Client: A tryptophan sits in a loop of the target, a glutaredoxin family protein from Micrococcaceae, right where my antibody Fv meets it.

The target is: MSSVQTPREIKLLVRSGCHLCLAAAKTLDEVTSRLGYTWQSVDIDEDPELLAQHSEEVPVLLVDGRVRDFWVIDAQRLESLLAG

My starting design is: VH: EVQLQESGPSLVKPSQTLSLTCSVTGDPSLVGALSWIRKFPGNKLEYMGYITKDGGTNYHPSLKSRISITRDTSKNQHYLQLSSVTTEDTATYYCANLAFTYWGEGTLVTVSA VL: DIVLTQSPATLSVTPGDSVSLSCRASQSVLFFLHWYQQKSHESPRLLIKYAMELESGIPSRFSGSGSGTDFTLSINSVETEDFGMYFCQQDKRLPYTFGGGTKLEIK

Predicted starting complex, target first:
Amino acid sequence: MSSVQTPREIKLLVRSGCHLCLAAAKTLDEVTSRLGYTWQSVDIDEDPELLAQHSEEVPVLLVDGRVRDFWVIDAQRLESLLAG
Amino acid sequence: EVQLQESGPSLVKPSQTLSLTCSVTGDPSLVGALSWIRKFPGNKLEYMGYITKDGGTNYHPSLKSRISITRDTSKNQHYLQLSSVTTEDTATYYCANLAFTYWGEGTLVTVSA
Amino acid sequence: DIVLTQSPATLSVTPGDSVSLSCRASQSVLFFLHWYQQKSHESPRLLIKYAMELESGIPSRFSGSGSGTDFTLSINSVETEDFGMYFCQQDKRLPYTFGGGTKLEIK
């Protein structure tokens, strides 16, 4: 992504076989569409360092490069993070 | 409820810039990021790019040198500019939200001498 | 770019038949695969999100399955209103891409 502005960076770390990842993706869709943001998935199976760091805690929510939530993403907490 | 509607010229000459407007009416908060997609003759769909409410853009790499997506929040309008068009840019152009759940009606743009 | 290959290109059926449409990805898209219908002179309509999640308002005769690289859209007992084009689309990786489509037509 490129922009004249510095948009918020929202990523969800996911992997194959992750039974919680679909619910997390749906939560991100609901919150980010209301607030006008986008988010990207990151498949950790394609990144050995991320896999080593996060394999047992996916899905992992990153906002502006920082881990902010994992497993079950709390919609209200995400909304608060993006509003403030 | 939200409605999206594309507008602009239906005929553009080669080497000119194609300019389209997407007007958002109803509840614009339902759109979030706005995307442009085109459908070529032969039913091939191509994602072109998007713009977010905070101005972030993403462009398809094959179009990056020729495309600009912008917006005017006061008018609830989004704009597509595609420069240096050729007959290969003839397509029906759609705007849609990023999730592709709301689509405009589409507008056919023909590039012909 | 992730290439989505749909097959068959055309599927001719009689109303009441059940059918399956295939979409194969050139690399894994996990569950980030979605299905759209487009009838003549209409805009695309989302049917299935995330491989298998039926969109609100879509008839239950539509269903989706698969993950990774192989996906299927199934229509149980095709109705006359179902004829048209069907596209798969991935949003796992930019640029987002669409499949080439399957035309469902009356036999």
């Amino acid at each position: 992504m490129s922009s004249v502005q510095t948009p918020r960076e929202i990523k969800l770390l996911v992997r194959s076989g992750c039974h919680l990842c679909l619910a997390a993706a749906k939560t991100l869709d609901e919150v980010t569409s209301r607030l006008g943001y986008t988010w990207q998935s990151v498949d950790i199976d394609e990144d050995p360092e991320l896999l080593a760091q996060h394999s047992e805690e996916v899905p992992v929510l990153l906002v502006d490069g920082r881990v902010r939530d994992f497993w079950v993403i709390d919609a209200q907490r995400l909304e608060s993070l993006l509003a403030g | 409820e939200v409605q999206l509607q594309e507008s602009g010229p239906s005929l553009v000459k080669p080497s000119q810039t194609l300019s389209l407007t997407c007007s958002v009416t109803g509840d614009p908060s339902l759109v979030g990021a706005l995307s442009w997609i085109r459908k070529f003759p032969g039913n091939k769909l191509e994602y072109m790019g998007y713009i977010t409410k905070d101005g972030g853009t993403n462009y398809h790499p094959s179009l990056k040198s020729r495309i600009s997506i912008t917006r005017d929040t006061s008018k609830n309008q989004h704009y597509l500019q595609l420069s240096s068009v050729t007959t290969e840019d003839t397509a029906t152009y759609y705007c849609a939200n990023l999730a592709f759940t709301y689509w405009g009606e589409g507008t056919l743009v023909t590039v012909s001498a | 770019d992730i290439v989505l290959t749909q097959s068959p290109a055309t599927l001719s059926v009689t109303p009441g038949d059940s059918v399956s449409l295939s979409c194969r990805a050139s690399q894994s898209v996990l569950f980030f695969l979605h299905w759209y219908q487009q009838k003549s002179h209409e805009s695309p309509r989302l049917l299935i999100k995330y491989a298998m999640e039926l969109e609100s308002g879509i008839p239950s005769r539509f269903s989706g399955s698969g993950s990774g690289t192989d996906f299927t859209l199934s229509i149980n007992s095709v109705e006359t209103e179902d004829f048209g084009m069907y596209f798969c689309q991935q949003d796992k990786r930019l640029p987002y891409t669409f499949g080439g489509g399957t035309k469902l037509e009356i036999k």

What does the site look like?

Consultant: All the structures and outcomes here are predictions from a model, untested by experiment. With residues numbered sequentially along each chain, that tryptophan is W39. The heavy chain covers the target loop leading up to it, around G36 and T38, and reaches P7 and R8. The light chain meets W39 itself, the strand carrying Q40, S41 and D43, and a helix bearing L22, A25, K26 and D29. Each mutant is compared with the parent, the best design up to that point.

Client: What does light L30H, in CDR-L1, do?

Consultant: It is predicted to weaken binding greatly. The parent's leucine lies against the target's V14, S16 and D43, while the mutant cannot be placed reliably. A flat, polar histidine may fit poorly beside the hydrophobic V14, though there are no new contacts to confirm that.

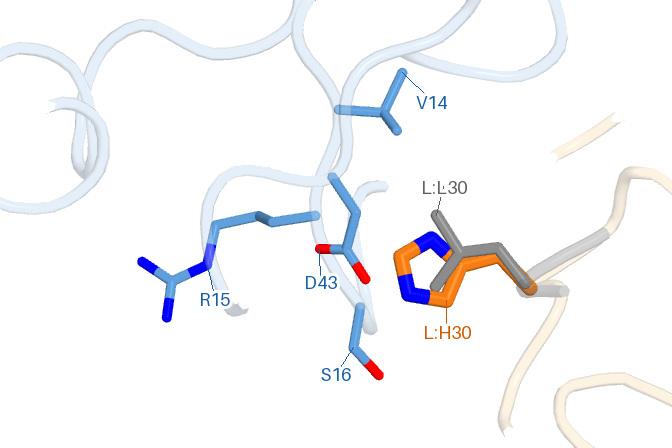
Light L30H near the target's V14, S16 and D43, with the old side chain gray, the new one orange and target residues blue. These views use one predicted model apiece and draw its polar contacts as dashes; only those that persist from model to model count as bonds in the text.

Client: And heavy G56Y, in CDR-H2?

Consultant: That scores below the parent. Glycine only grazes the target's P7, and tyrosine rests against it. However, heavy D54 loses its own contact with P7 and its hydrogen bond to the R8 backbone. Heavy K53 reaches the target's L35 and light K49 pairs with D29, evidently without making up the loss. The ring may crowd a neighbor out of a useful position.

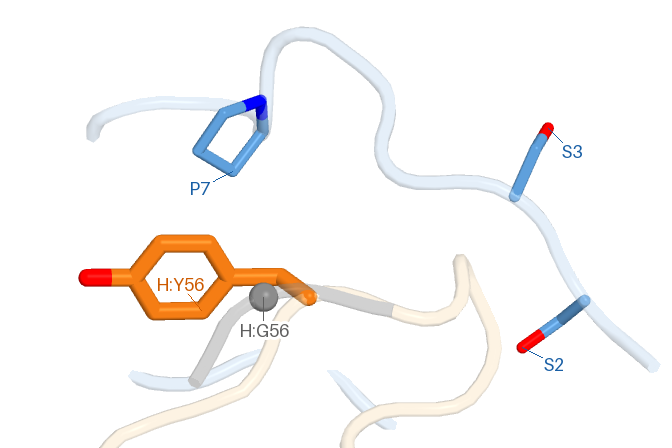
Heavy G56Y with the target's S2, S3 and P7.

Client: How about the pair light F32R/Y96R?

Consultant: The modelled interaction gets much weaker. Light F32, in CDR-L1, lies against the target's W39 and S41; arginine still meets W39 and adds a salt bridge to D29. In CDR-L3, light Y96 hydrogen-bonds to the target's Q40, whereas arginine merely brushes T38. Light K92 also loses its backbone hydrogen bond to S41, and heavy T52 and light E53 slip off T38 and L22. Either swap could be responsible, but a new salt bridge clearly does not guarantee a better design.

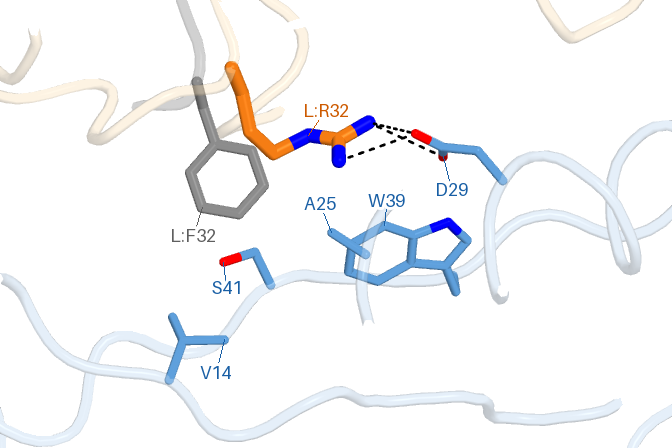
Light F32R with the target's V14, D29, W39 and S41.

Client: What about light F32L alone?

Consultant: It is inferior by the score. Leucine keeps the position hydrophobic but hardly reaches W39 and S41. Light Y50 gains a hydrogen bond to the target's A25 backbone, while heavy T52 leaves T38 and light L94 leaves Q40. I infer that the broad aromatic ring fills the space beside the tryptophan better than a smaller, branched side chain.

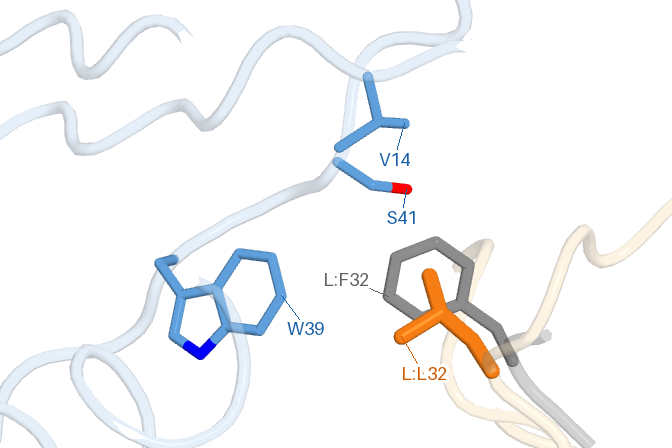
Light F32L with the target's V14, W39 and S41.

Client: Suppose the mutant is light F32K/Y96F.

Consultant: It scores far below the parent, and no dependable bound arrangement emerges. Lysine puts a flexible, charged chain where a ring met W39, and phenylalanine lacks the hydroxyl that light Y96 presumably offers Q40. Both are plausible costs, and I cannot separate them.

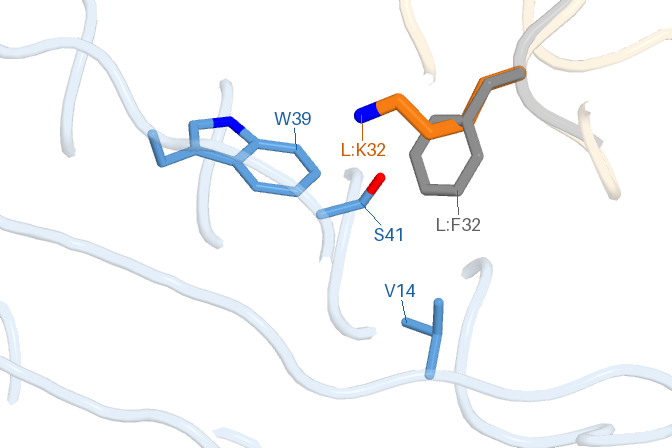
Light F32K, laid onto the parent's pose, with the target's V14, W39 and S41.

Client: What happens with heavy G55D, in CDR-H2?

Consultant: This swap is predicted to strengthen binding, so the mutant becomes the parent. Glycine has no consistent contact with the target, and aspartate only skims P7. That does little to explain the gain. Replacing a flexible glycine might steady the loop, but this is conjecture.

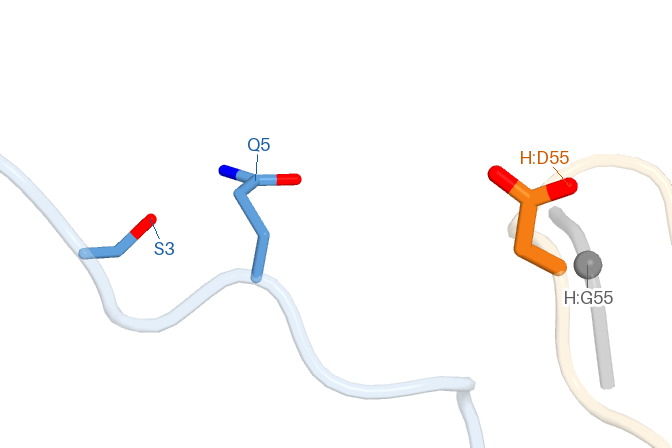
Heavy G55D with the target's S3 and Q5.

Client: How does heavy K53I/light E53D fare?

Consultant: It is superior by the score, and both swaps carry forward. In CDR-H2, isoleucine keeps lysine's contact with the target's G36, including the hydrogen bond between their backbones, and adds contact with Y37. A branched hydrophobic side chain plausibly suits that aromatic neighbor. In CDR-L2, the shorter aspartate preserves glutamate's salt bridge to the target's K26. Light L30 loses touch with V14. The Y37 contact is a tempting explanation, but the credit belongs to the pair.

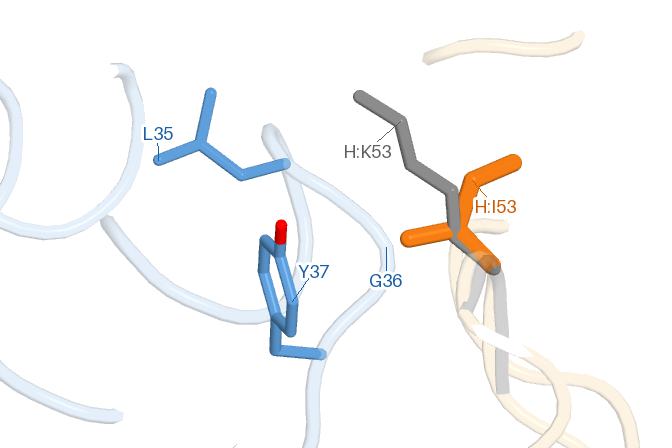
Heavy K53I with the target's L35, G36 and Y37.

Client: And heavy D55E/light F32D?

Consultant: Predicted binding weakens sharply, and the model cannot settle on a placement. The heavy swap lengthens an acid that scarcely meets P7. The light swap replaces the ring against W39 and S41 with a small, charged group. Given the leucine result, I suspect the lost ring, although the glutamate may contribute.

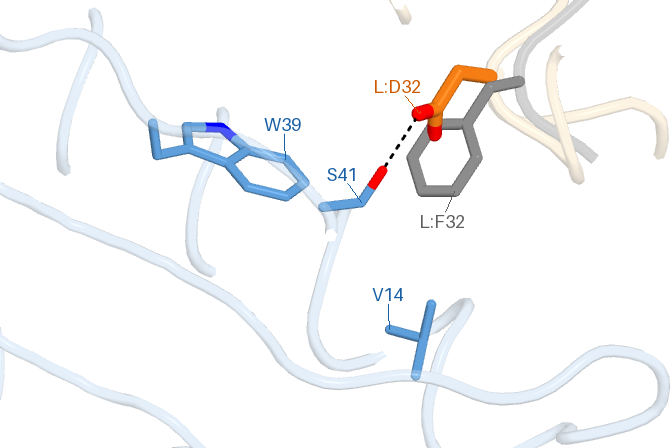
Light F32D with the target's V14, W39 and S41.

Client: What does light D91S do in CDR-L3?

Consultant: It scores about level with the parent, which stays. Neither aspartate nor serine holds a lasting contact with the target. Elsewhere, heavy A33 picks up G36, heavy L98 picks up Y37 and light F32 picks up V14, with no net benefit. The charge here appears dispensable.

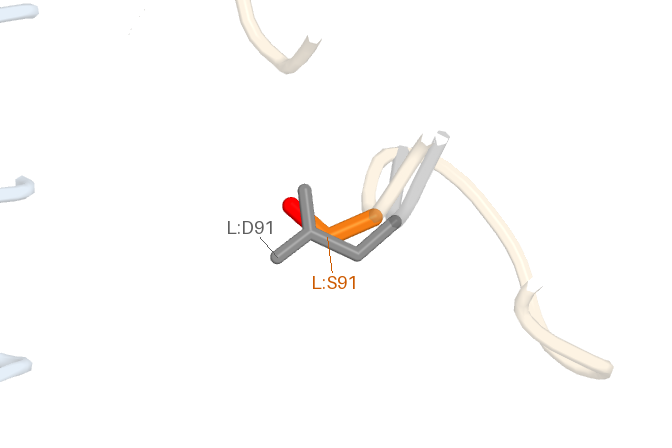
Light D91S, with no target residue close enough to be drawn.

Client: What about heavy Y50W/T52D, both in CDR-H2?

Consultant: The modelled interaction gets weaker. Tryptophan rests against the target's T38 just as tyrosine does. Threonine meets both Y37 and T38, but aspartate keeps only T38, and heavy D54 loses Y37 too. Light D53 gains some contact with K26. Reduced coverage of Y37 may be the cost, though the larger ring and the added charge cannot be judged separately.

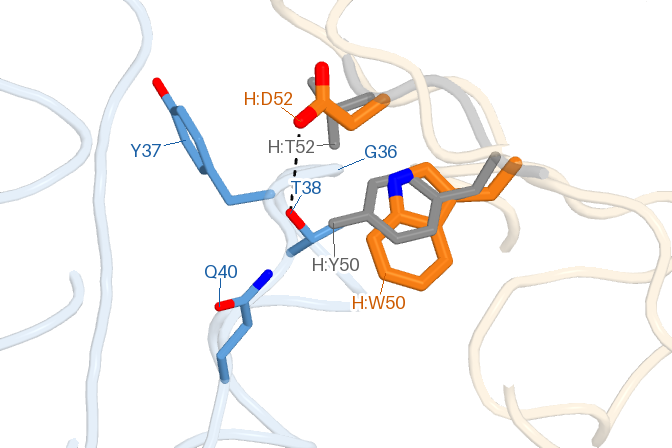
Heavy Y50W/T52D with the target's G36, Y37, T38 and Q40.

Client: And heavy Y50Q/I53N?

Consultant: That is far inferior by the score. Glutamine makes only glancing contact with T38, where the tyrosine sat firmly. Asparagine keeps the backbone hydrogen bond with G36 and adds one to the target's L35 backbone, but gives up Y37. Heavy A33 gains G36, and heavy L98 gains G36 and Y37. Together the swaps trade hydrophobic surface for polar amides, and an extra hydrogen bond apparently cannot pay for that.

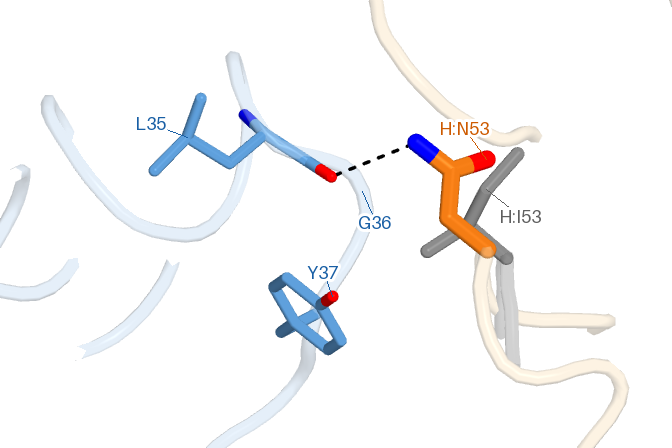
Heavy I53N with the target's L35, G36 and Y37.

Client: How does light F31Y/Y50N turn out?

Consultant: It is predicted to weaken binding severely, leaving no trustworthy pose. In the parent, both rings cover the target helix. Light F31, in CDR-L1, meets C21, L22 and A25. Light Y50, in CDR-L2, lies along L22, A25, K26 and D29 and hydrogen-bonds to D29. Asparagine is probably too small to span that surface, and the added hydroxyl at light 31 may sit badly on a nonpolar patch. Either or both could matter.

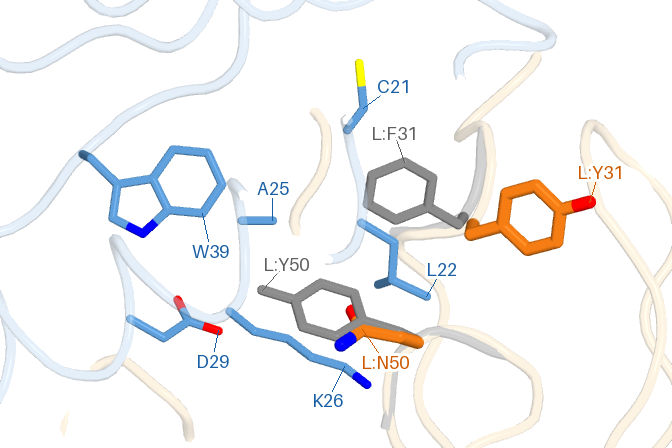
Light F31Y/Y50N, laid onto the parent's pose, with the target's C21, L22, A25, K26 and D29.

Client: What about heavy A99P/light R93K?

Consultant: The modelled interaction gets stronger, making this the new parent. In CDR-H3, alanine has no regular target contact, and proline just brushes D29. In CDR-L3, lysine keeps arginine's salt bridge to the target's E46. Heavy A33 gains contact with T38 as heavy T52 loses it. These small changes do not explain the result. Proline might stiffen its loop, but neither swap is isolated.

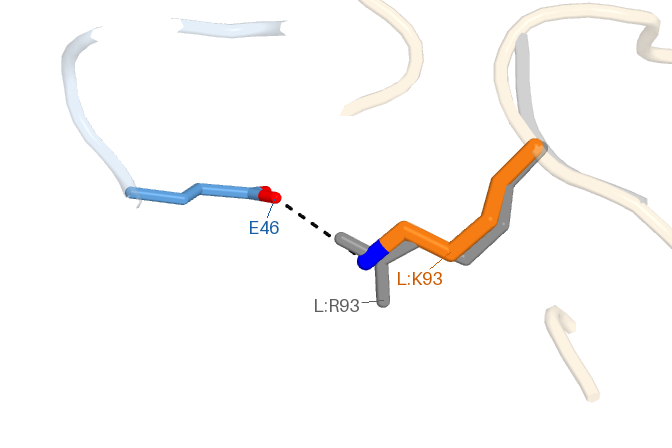
Light R93K with the target's E46.

Client: And heavy A33R/light F31P?

Consultant: This mutant falls far below the parent by the score. In CDR-H1, alanine simply rests against T38. Arginine adds contact with G36 and hydrogen bonds to the target's S33 and the Y37 backbone. Proline, however, only grazes L22 and K26, where phenylalanine covered C21, L22 and A25.

The whole pose shifts. Light F32 reaches A25 and D29, and light Y50 reaches E30. Heavy Y50 loses a hydrogen bond to Q40, heavy T52 leaves Y37 and heavy L98 leaves T38. A bulky arginine, a missing ring or both may displace the antibody.

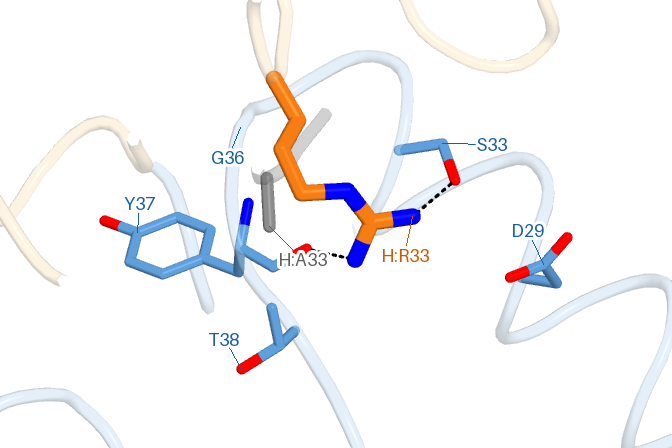
Heavy A33R with the target's S33, G36, Y37 and T38.

Client: What does light D53S do?

Consultant: Predicted binding is essentially unchanged, so the parent keeps its aspartate. The salt bridge with the target's K26 becomes a hydrogen bond from serine, and heavy Y50 loses its hydrogen bond to Q40. A neutral polar partner seems to serve this lysine about as well as an acid.

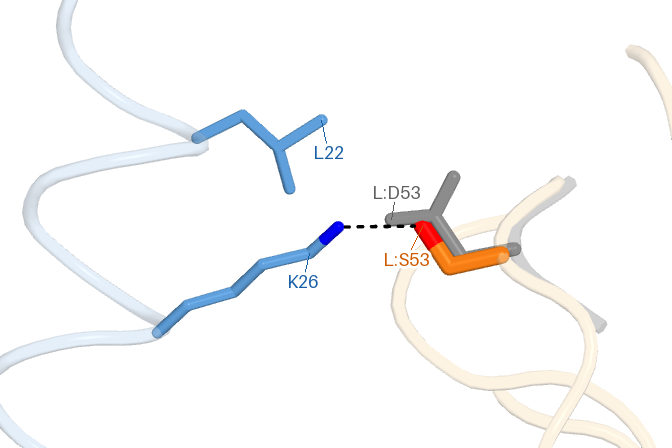
Light D53S with the target's L22 and K26.

Client: Which design is best overall?

Consultant: The one carrying heavy K53I/G55D/A99P and light E53D/R93K. It scores far above the start, and its interface is modelled with confidence.

Its sequence is: VH: EVQLQESGPSLVKPSQTLSLTCSVTGDPSLVGALSWIRKFPGNKLEYMGYITIDDGTNYHPSLKSRISITRDTSKNQHYLQLSSVTTEDTATYYCANLPFTYWGEGTLVTVSA VL: DIVLTQSPATLSVTPGDSVSLSCRASQSVLFFLHWYQQKSHESPRLLIKYAMDLESGIPSRFSGSGSGTDFTLSINSVETEDFGMYFCQQDKKLPYTFGGGTKLEIK

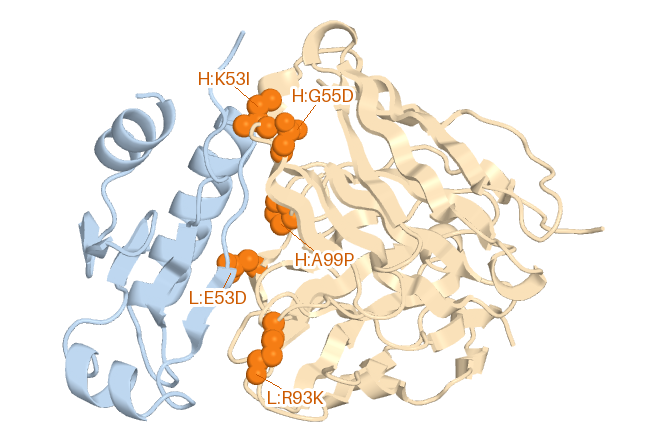
The whole final complex, with the target pale blue, the binder pale orange and side chains that differ from the start as orange spheres.

Client: So what does this target want from a binder?

Consultant: The predictions favor an aromatic core in the light chain, with F32 against the target's W39, and F31 and Y50 over the helix around L22 and A25. Leucine suits light 30, and light Y96 supplies a hydrogen bond to Q40. Of these, only light 30 and 32 have single swaps as evidence.

In the heavy chain, they favor Y50 and a small A33 against T38, with T52 and a hydrophobic I53 against Y37, though that evidence comes from paired swaps. Heavy 53 also bonds to G36 through its backbone. Aspartate at heavy 54 holds the R8 backbone, and aspartate beats glycine at heavy 55. Proline at heavy 99 comes as part of a favored pair.

Around the core, the favored design sets light K92 and K93 opposite the target's acidic D43 and E46, and either an acid or serine at light 53 suits K26. The predictions argue against shrinking or charging the aromatic core, putting histidine at light 30 or a bulky ring at heavy 56, and giving up close hydrophobic fit for extra polar bonds.